Interviewer: What is the target?

Designer: A RelE/ParE family toxin from a type II toxin-antitoxin system in Phyllobacteriaceae, possibly just one domain of the protein.

Interviewer: The target sequence is: MKTSLSPAALADLAEILKLLATESPSAARGFRERFRNVRTLLANYPAVGRQTDDPSLRCVNPGRYPYLVFFEVVGTQVVIMRIMHGARDPRSMPATPS

The starting nanobody, numbered sequentially like the target and not by an antibody scheme, is: QVQLQESGGGLVQAGGSLRLSCAASGRTFLIVAMGWFRKAPGKEREFVAAINLNYGSTYYADSVKGRFAFSRDNAKNTVYLQMNSLKPEDTAVYYCVATSGPPESLLRASGVNYWGQGTQVTVSS

Co-folded model of the target and the binder:
């Protein structure tokens, strides 16, 4: 499958990379590489991660970074919908079943 | 898909304060940023303020900078605009706005994806 980013996910990614680059340029590079690996994972295994309380929306934690990647399968594509910090208020993110 | 509901408008004396609220409902995870526009009689809608909901960056029009400030209720899809040192020229209908694009899209009305119905703010001299 192909992966793409929604407009909201593109805005999320840009802000995350900006914040990490402020911390260190190597942190931003590391996240970019980790995110590329997540895109490859989702392209090959779109059923990974946890289903959220929205039945069309799943999430995965790419590891080493405190960000959750929220995605949907739309036709033959995986669309990354949002990328959110895992320590953000849970009420502002889709819930996952326990 | 996303609904916005404003509250907190009213009549206030010059120099006074009001706090506007905007609650978002529906598929709110689609929203990257929220903000406010205002429409005074005989004028075009103008940008007032915007905030990135997840990462906290804020933008203010020069005419309100230092007088208006965002706050946010943790755990809610509600933003607040604290309006202090109000002037008669702040009189307008205030619209809550939201975008699924970059937060900078809210600097212009064409970048707004969702509009509220508006709340009247009237500042008497």
């Amino acid at each position: 499958m192909k992966t793409s980013l929604s407009p909201a996910a593109l805005a999320d990614l840009a802000e995350i990379l900006k914040l990490l680059a402020t911390e260190s340029p190597s942190a931003a590079r590391g996240f970019r590489e980790r995110f590329r690996n997540v895109r490859t994972l989702l392209a090959n295994y779109p059923a990974v991660g946890r289903q959220t309380d929205d039945p069309s929306l799943r999430c995965v934690n790419p590891g080493r970074y405190p960000y959750l990647v929220f995605f949907e399968v739309v036709g033959t594509q995986v669309v990354i919908m949002r990328i959110m910090h895992g320590a953000r208020d849970p009420r502002s993110m889709p819930a996952t079943p326990s | 898909q996303v609904q916005l509901q404003e509250s907190g408008g009213g009549l206030v004396q010059a120099g006074g304060s009001l706090r506007l609220s905007c609650a978002a409902s529906g598929r709110t995870f689609l929203i990257v940023a929220m903000g406010w526009f205002r429409k005074a009689p005989g004028k075009e809608r103008e940008f007032v303020a915007a905030i990135n909901l997840n990462y906290g960056s804020t933008y203010y029009a020069d005419s309100v900078k230092g007088r208006f400030a965002f706050s946010r209720d943790n755990a809610k899809n509600t933003v607040y605009l604290q309006m202090n040192s109000l002037k008669p020229e702040d009189t307008a209908v205030y619209y809550c706005v939201a975008t699924s694009g970059p937060p900078e899209s809210l600097l212009r009305a064409s970048g707004v994806n969702y509009w509220g119905q508006g709340t009247q703010v009237t500042v008497s001299s």

Where does it sit?

Designer: Across a helix carrying the target's A8, D12 and E15, and strands carrying E72 and R82. In the binder's CDR1, R27 forms salt bridges with the target's D54 and E72, F29 rests against L57, R82 and P94, and V32 against A8. Y55 in CDR2 lies on the target's E15, and S100 in CDR3 makes a backbone hydrogen bond with A8. All structures and outcomes here come from computer prediction, and nothing is measured in a lab.

Interviewer: Each variant is compared with the incumbent, the best design so far. What do N54H, P102A and L107R do together?

Designer: The variant ranks higher and becomes the incumbent. In CDR2, N54 only grazes the target, whereas H54 packs against the target's M84 and R88 and hydrogen bonds to the H85 backbone. Binder Y55 also picks up the target's D12. In CDR3, position 102 skims the target's A11 either way, and 107 has no lasting contact. Histidine is the plausible contributor, but the substitutions are not tested separately.

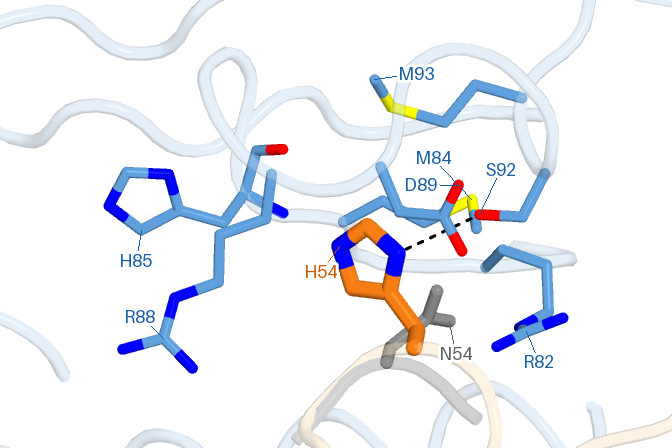
N54H near the target's M84, H85 and R88, with the old side chain gray, the new one orange and target residues blue. Only one of the repeated predictions is pictured each time, with dashes for its possible hydrogen bonds; the description keeps to bonds found in a majority of the models.

Interviewer: What about S105T in CDR3?

Designer: It is predicted to be neutral and is not kept. Neither serine nor threonine holds a contact with the target, so the extra methyl has little to act on.

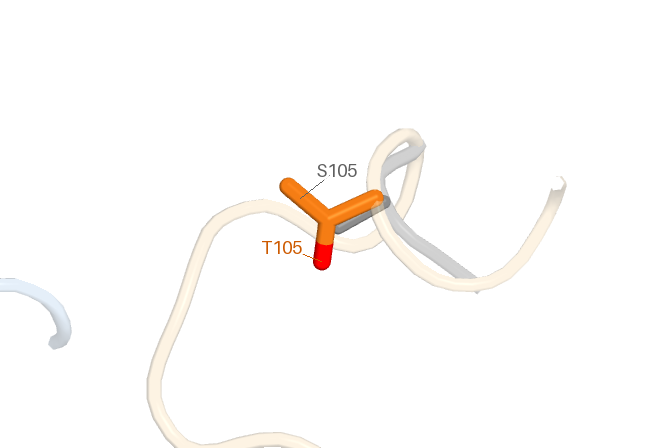
S105T, with no target residue close enough to draw.

Interviewer: And Y55F, which removes a hydroxyl?

Designer: Predicted affinity decreases. Y55 lies against the target's D12, E15, I16, L19 and Y67 and hydrogen bonds to the I83 backbone. Phenylalanine keeps E15, I16 and L19 but loses the rest, although binder I31 gains a backbone bond to the target's R82. The hydroxyl probably anchors the ring.

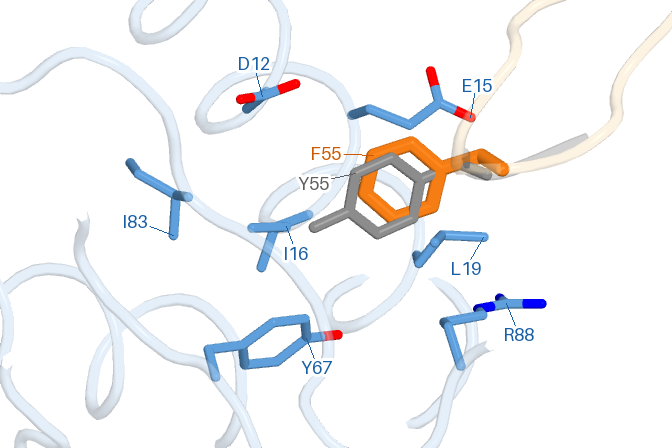
Y55F among the target's D12, E15, I16, L19, Y67 and I83.

Interviewer: How does Y55H fare with S100Y and G101L?

Designer: It ranks far lower, and no reliable pose emerges. The variant replaces the well-packed tyrosine and adds bulk in CDR3, where S100 bonds to the target's A8 and G101 brushes P7 and A11. Any of these could be responsible.

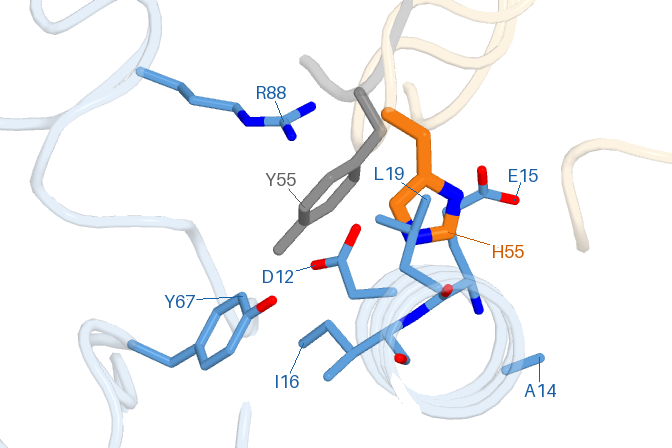
Y55H, overlaid on the incumbent's pose, near the target's D12, E15, I16 and Y67.

Interviewer: What about Y55E alone?

Designer: It is predicted to be strongly deleterious, leaving the binder's placement uncertain. Glutamate gives up the ring that covers the target's I16 and L19 and would bring negative charge close to D12 and E15. Both changes probably count against it.

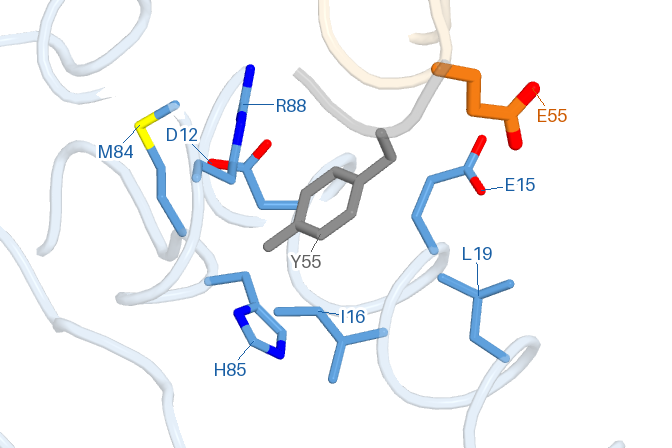
Y55E beside the target's D12, E15, I16 and L19.

Interviewer: Nearby in CDR2, what does N52D do?

Designer: Predicted affinity decreases sharply, with no dependable model of the complex. N52 makes only glancing contact with the target's E15. Aspartate is almost the same size, so repulsion from that glutamate is a reasonable inference.

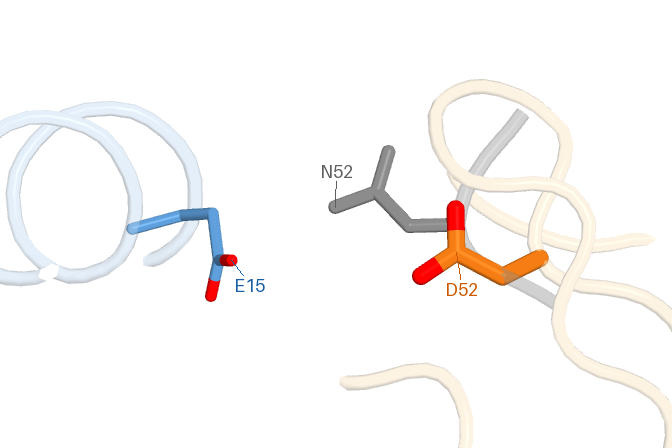
N52D next to the target's E15.

Interviewer: Suppose the histidine grows, with H54W?

Designer: That underperforms in silico. Tryptophan leaves the target's M84, H85 and R88 to pack against D12 and I16, hydrogen bonding to D12. The pose shifts and new contacts form elsewhere, but binder Y55 loses D12 and I16, and F29 loses the target's F70. The larger ring appears to compete for its neighbor's place.

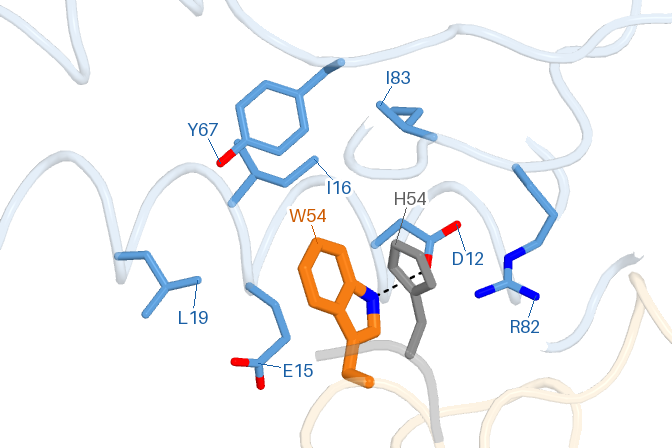
H54W with the target's D12, E15, I16 and R82.

Interviewer: And S100R?

Designer: The ranking is essentially unchanged, so serine stays. Arginine only skims the target's P7 and A8, and the backbone bond to A8 disappears, which suggests that bond is dispensable.

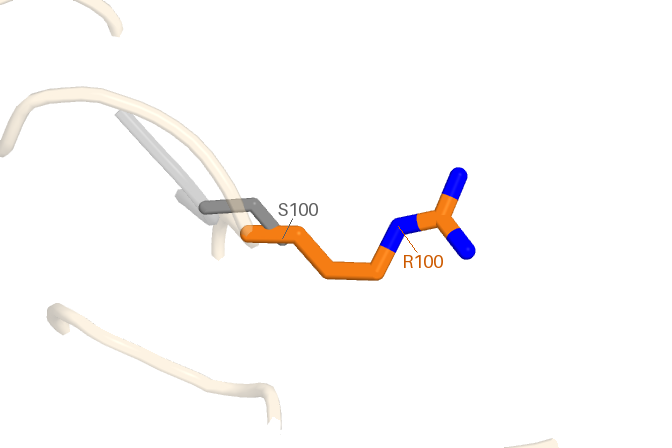
S100R, with no target residue within drawing range.

Interviewer: What does F29Y do in CDR1?

Designer: It is predicted to be neutral and is not adopted. F29 nestles among the target's L57, F70, M81, R82, M84 and P94. Tyrosine retains L57, P94 and the backbone bond to R82, but trades the remaining packing for contact with the target's D54 and a hydrogen bond to E72. With small gains at binder I31 and Y55, the exchange seems to balance.

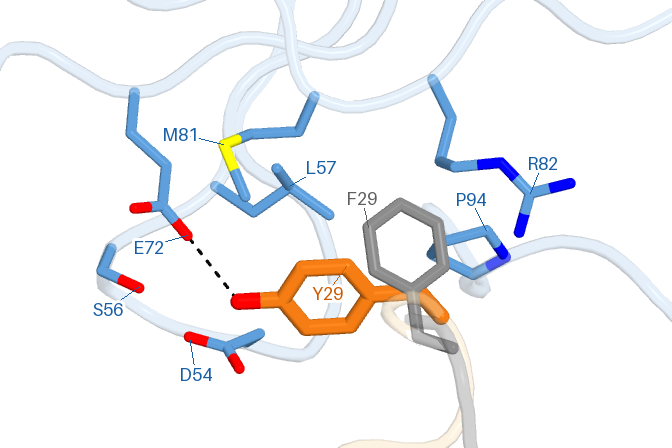
F29Y near the target's D54, L57, E72, R82 and P94.

Interviewer: How about G101E in CDR3?

Designer: It is expected to hurt. Glycine lightly touches the target's P7 and A11, while glutamate packs against P7. The contacts do not explain the loss, though the loop may need glycine's flexibility.

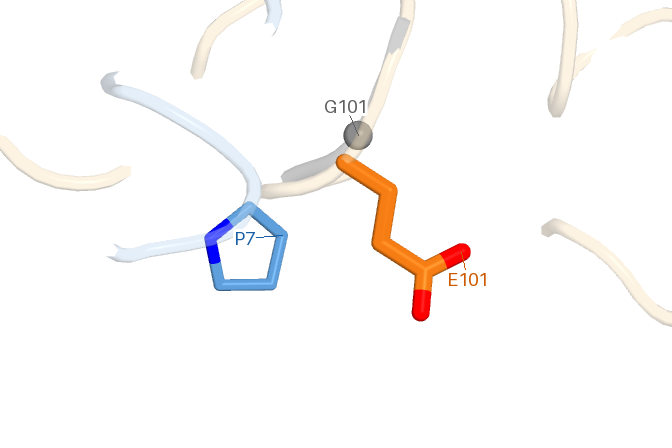
G101E beside the target's P7.

Interviewer: And L30F in CDR1?

Designer: It outperforms the incumbent in silico and takes its place. Leucine hardly reaches the target's A8, M81 and R82, whereas phenylalanine settles against L57 and M81. Binder F29 also gains the target's M93. The larger ring probably covers nonpolar surface that leucine leaves open.

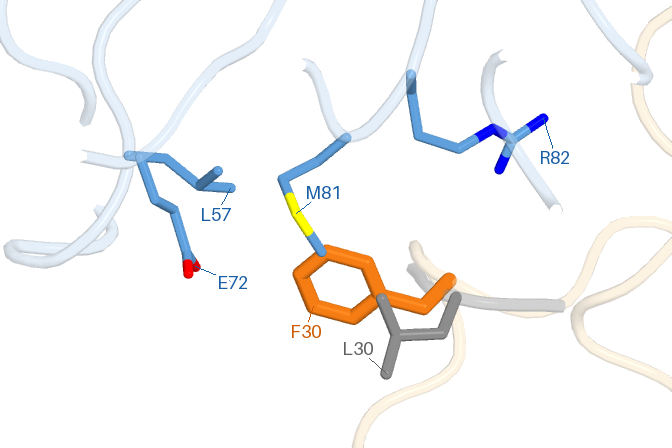
L30F with the target's L57, E72, M81 and R82.

Interviewer: What happens with S57T in CDR2?

Designer: Predicted affinity holds steady, and serine remains. Both side chains offer a hydroxyl that hydrogen bonds to the target's E15, so the interaction is preserved.

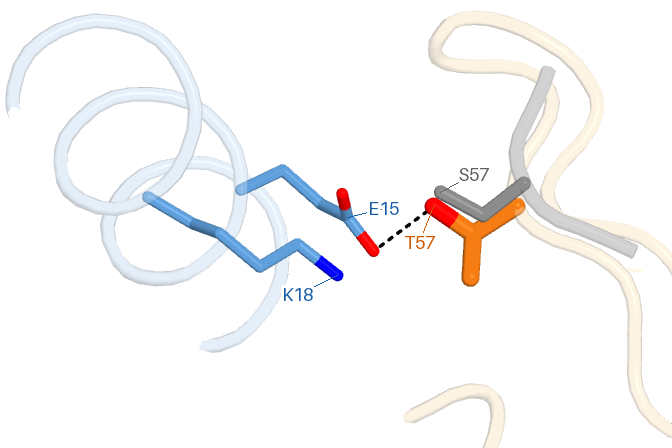
S57T near the target's E15 and K18.

Interviewer: What about R27I, S100L and G101R together?

Designer: The combination is expected to hurt badly, and it yields no trustworthy pose. Isoleucine cannot make R27's salt bridges with the target's D54 and E72, and both CDR3 residues near P7, A8 and A11 grow larger. The lost charge pairing is a suspect, but the blame cannot be divided.

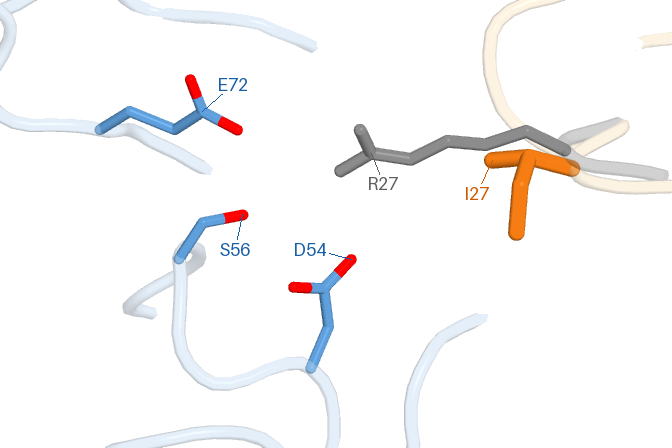
R27I, overlaid on the incumbent's pose, by the target's D54, S56 and E72.

Interviewer: How does a larger ring do, with Y55W?

Designer: It ranks lower. Tryptophan keeps the tyrosine's packing, extends to the target's Y67, M84, H85 and R88, and hydrogen bonds to D12. However, the bond to the I83 backbone goes, as it does with phenylalanine. Binder F30 also loses the target's L57, S100 its bond to A8, and framework R72 a salt bridge with D89. The bulk may unsettle the wider fit.

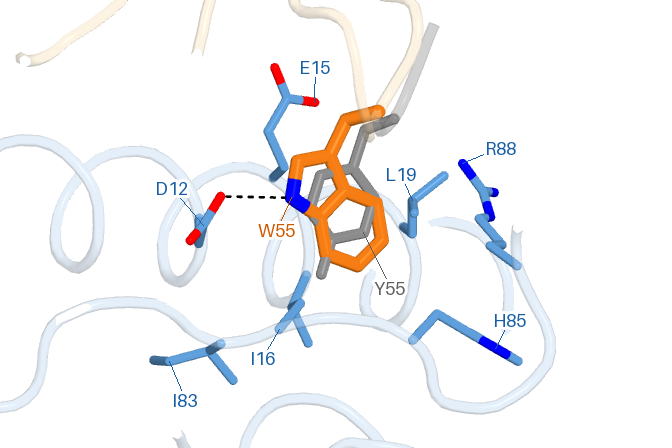
Y55W among the target's D12, E15, I16, L19, H85 and R88.

Interviewer: And F29H, I31Y and Y55E as a group?

Designer: Predicted affinity decreases steeply, and the pose is unresolved. F29's nonpolar packing is handed to a more polar ring, and I31, which just grazes the target's R82, gets bulkier. Y55E is very damaging alone, so this says little about the others.

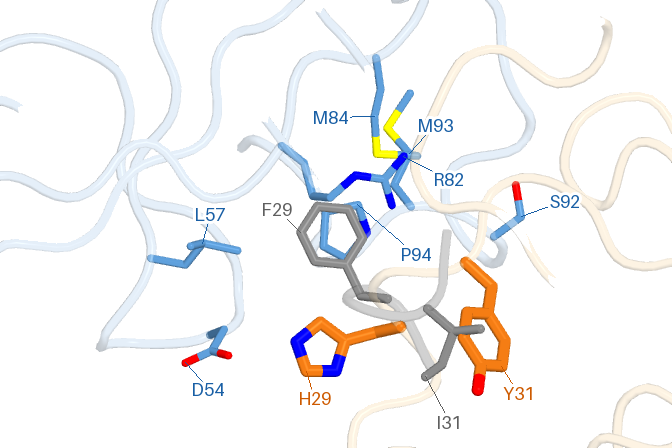
F29H and I31Y near the target's L57, R82, M84 and P94.

Interviewer: What does I31T do in CDR1?

Designer: It is predicted to be beneficial and is carried forward. Threonine, like isoleucine, scarcely meets the target's R82. Binder V32 gains packing with the target's A11, while binder R72 loses its salt bridge with D89. A smaller, polar residue may help the loop settle, but the contacts give no clear explanation.

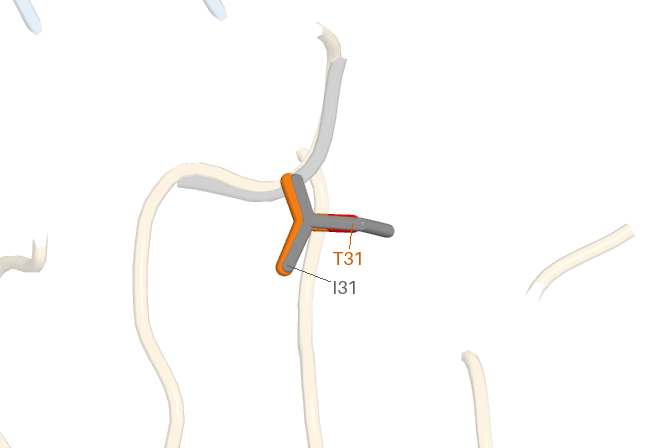
I31T, with no target residue near enough to show.

Interviewer: What about F29Y, F30I and H54Y together?

Designer: This variant underperforms heavily in silico, with no credible placement. It alters F29's nonpolar contacts, removes the ring lying on the target's M81, and replaces the histidine bonded to the H85 backbone. Their separate effects cannot be read from this result.

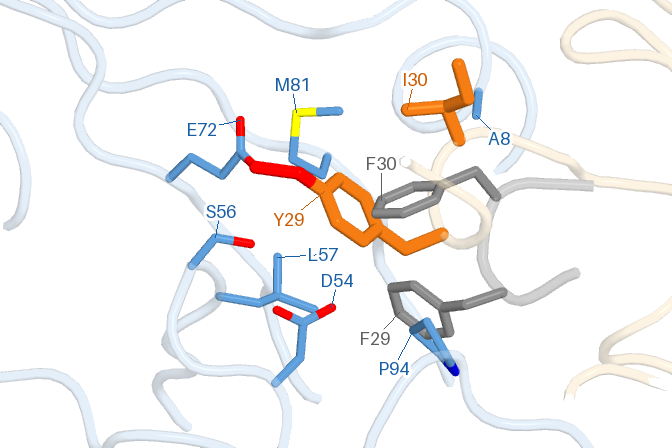
F29Y and F30I near the target's D54, L57, M81 and P94.

Interviewer: And F29Y alone on the present incumbent?

Designer: Here it ranks far lower. Tyrosine again keeps the target's L57, P94 and the backbone bond to R82, while giving up packing on F70, R82 and M84. Its hydrogen bond now goes to the target's D54 instead of E72, and binder N74 gains a backbone bond to R91. The substitution is neutral before L30F and I31T, so the altered loop may accommodate it less well.

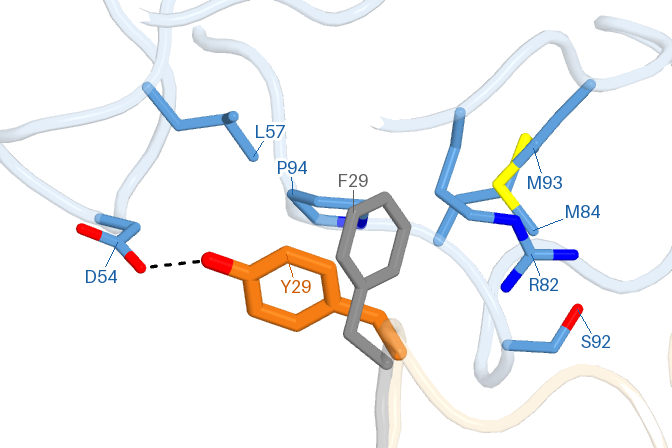
F29Y with the target's D54, L57, R82, M84 and P94.

Interviewer: Which design comes out best overall?

Designer: The one carrying L30F, I31T, N54H, P102A and L107R. It ranks far higher than the start, and its predicted interface is moderately confident.

Its sequence is: QVQLQESGGGLVQAGGSLRLSCAASGRTFFTVAMGWFRKAPGKEREFVAAINLHYGSTYYADSVKGRFAFSRDNAKNTVYLQMNSLKPEDTAVYYCVATSGAPESLRRASGVNYWGQGTQVTVSS

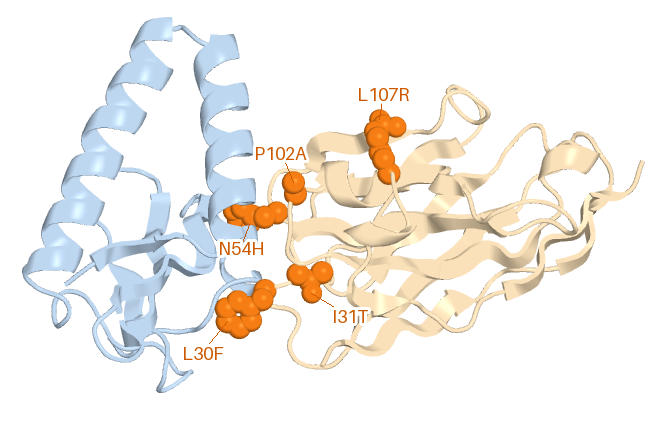
The whole final complex, with the target pale blue, the binder pale orange and side chains that differ from the start as orange spheres.

Interviewer: What does this target want from a binder?

Designer: The predictions favor an interface carried by CDR1 and CDR2. Phenylalanines at binder positions 29 and 30 cover the nonpolar surface around the target's L57, F70, M81, M84 and P94, with threonine preferred to isoleucine at 31. Histidine at binder 54 fits against the target's M84 and R88 and bonds to the H85 backbone. Tyrosine at 55 beats every replacement tried, offering a ring for the target's helix and a hydroxyl for the I83 backbone. The target's D54 pairs with binder R27, and its E15 with a small hydroxyl side chain at binder 57, though neither pairing is removed in isolation.

The predictions disfavor acidic residues at binder 52, 55 and 101, tryptophan at 54 or 55, and tyrosine at 29 once F30 and T31 are present. Positions 100 and 105 tolerate the single substitutions tried, but gain nothing from them.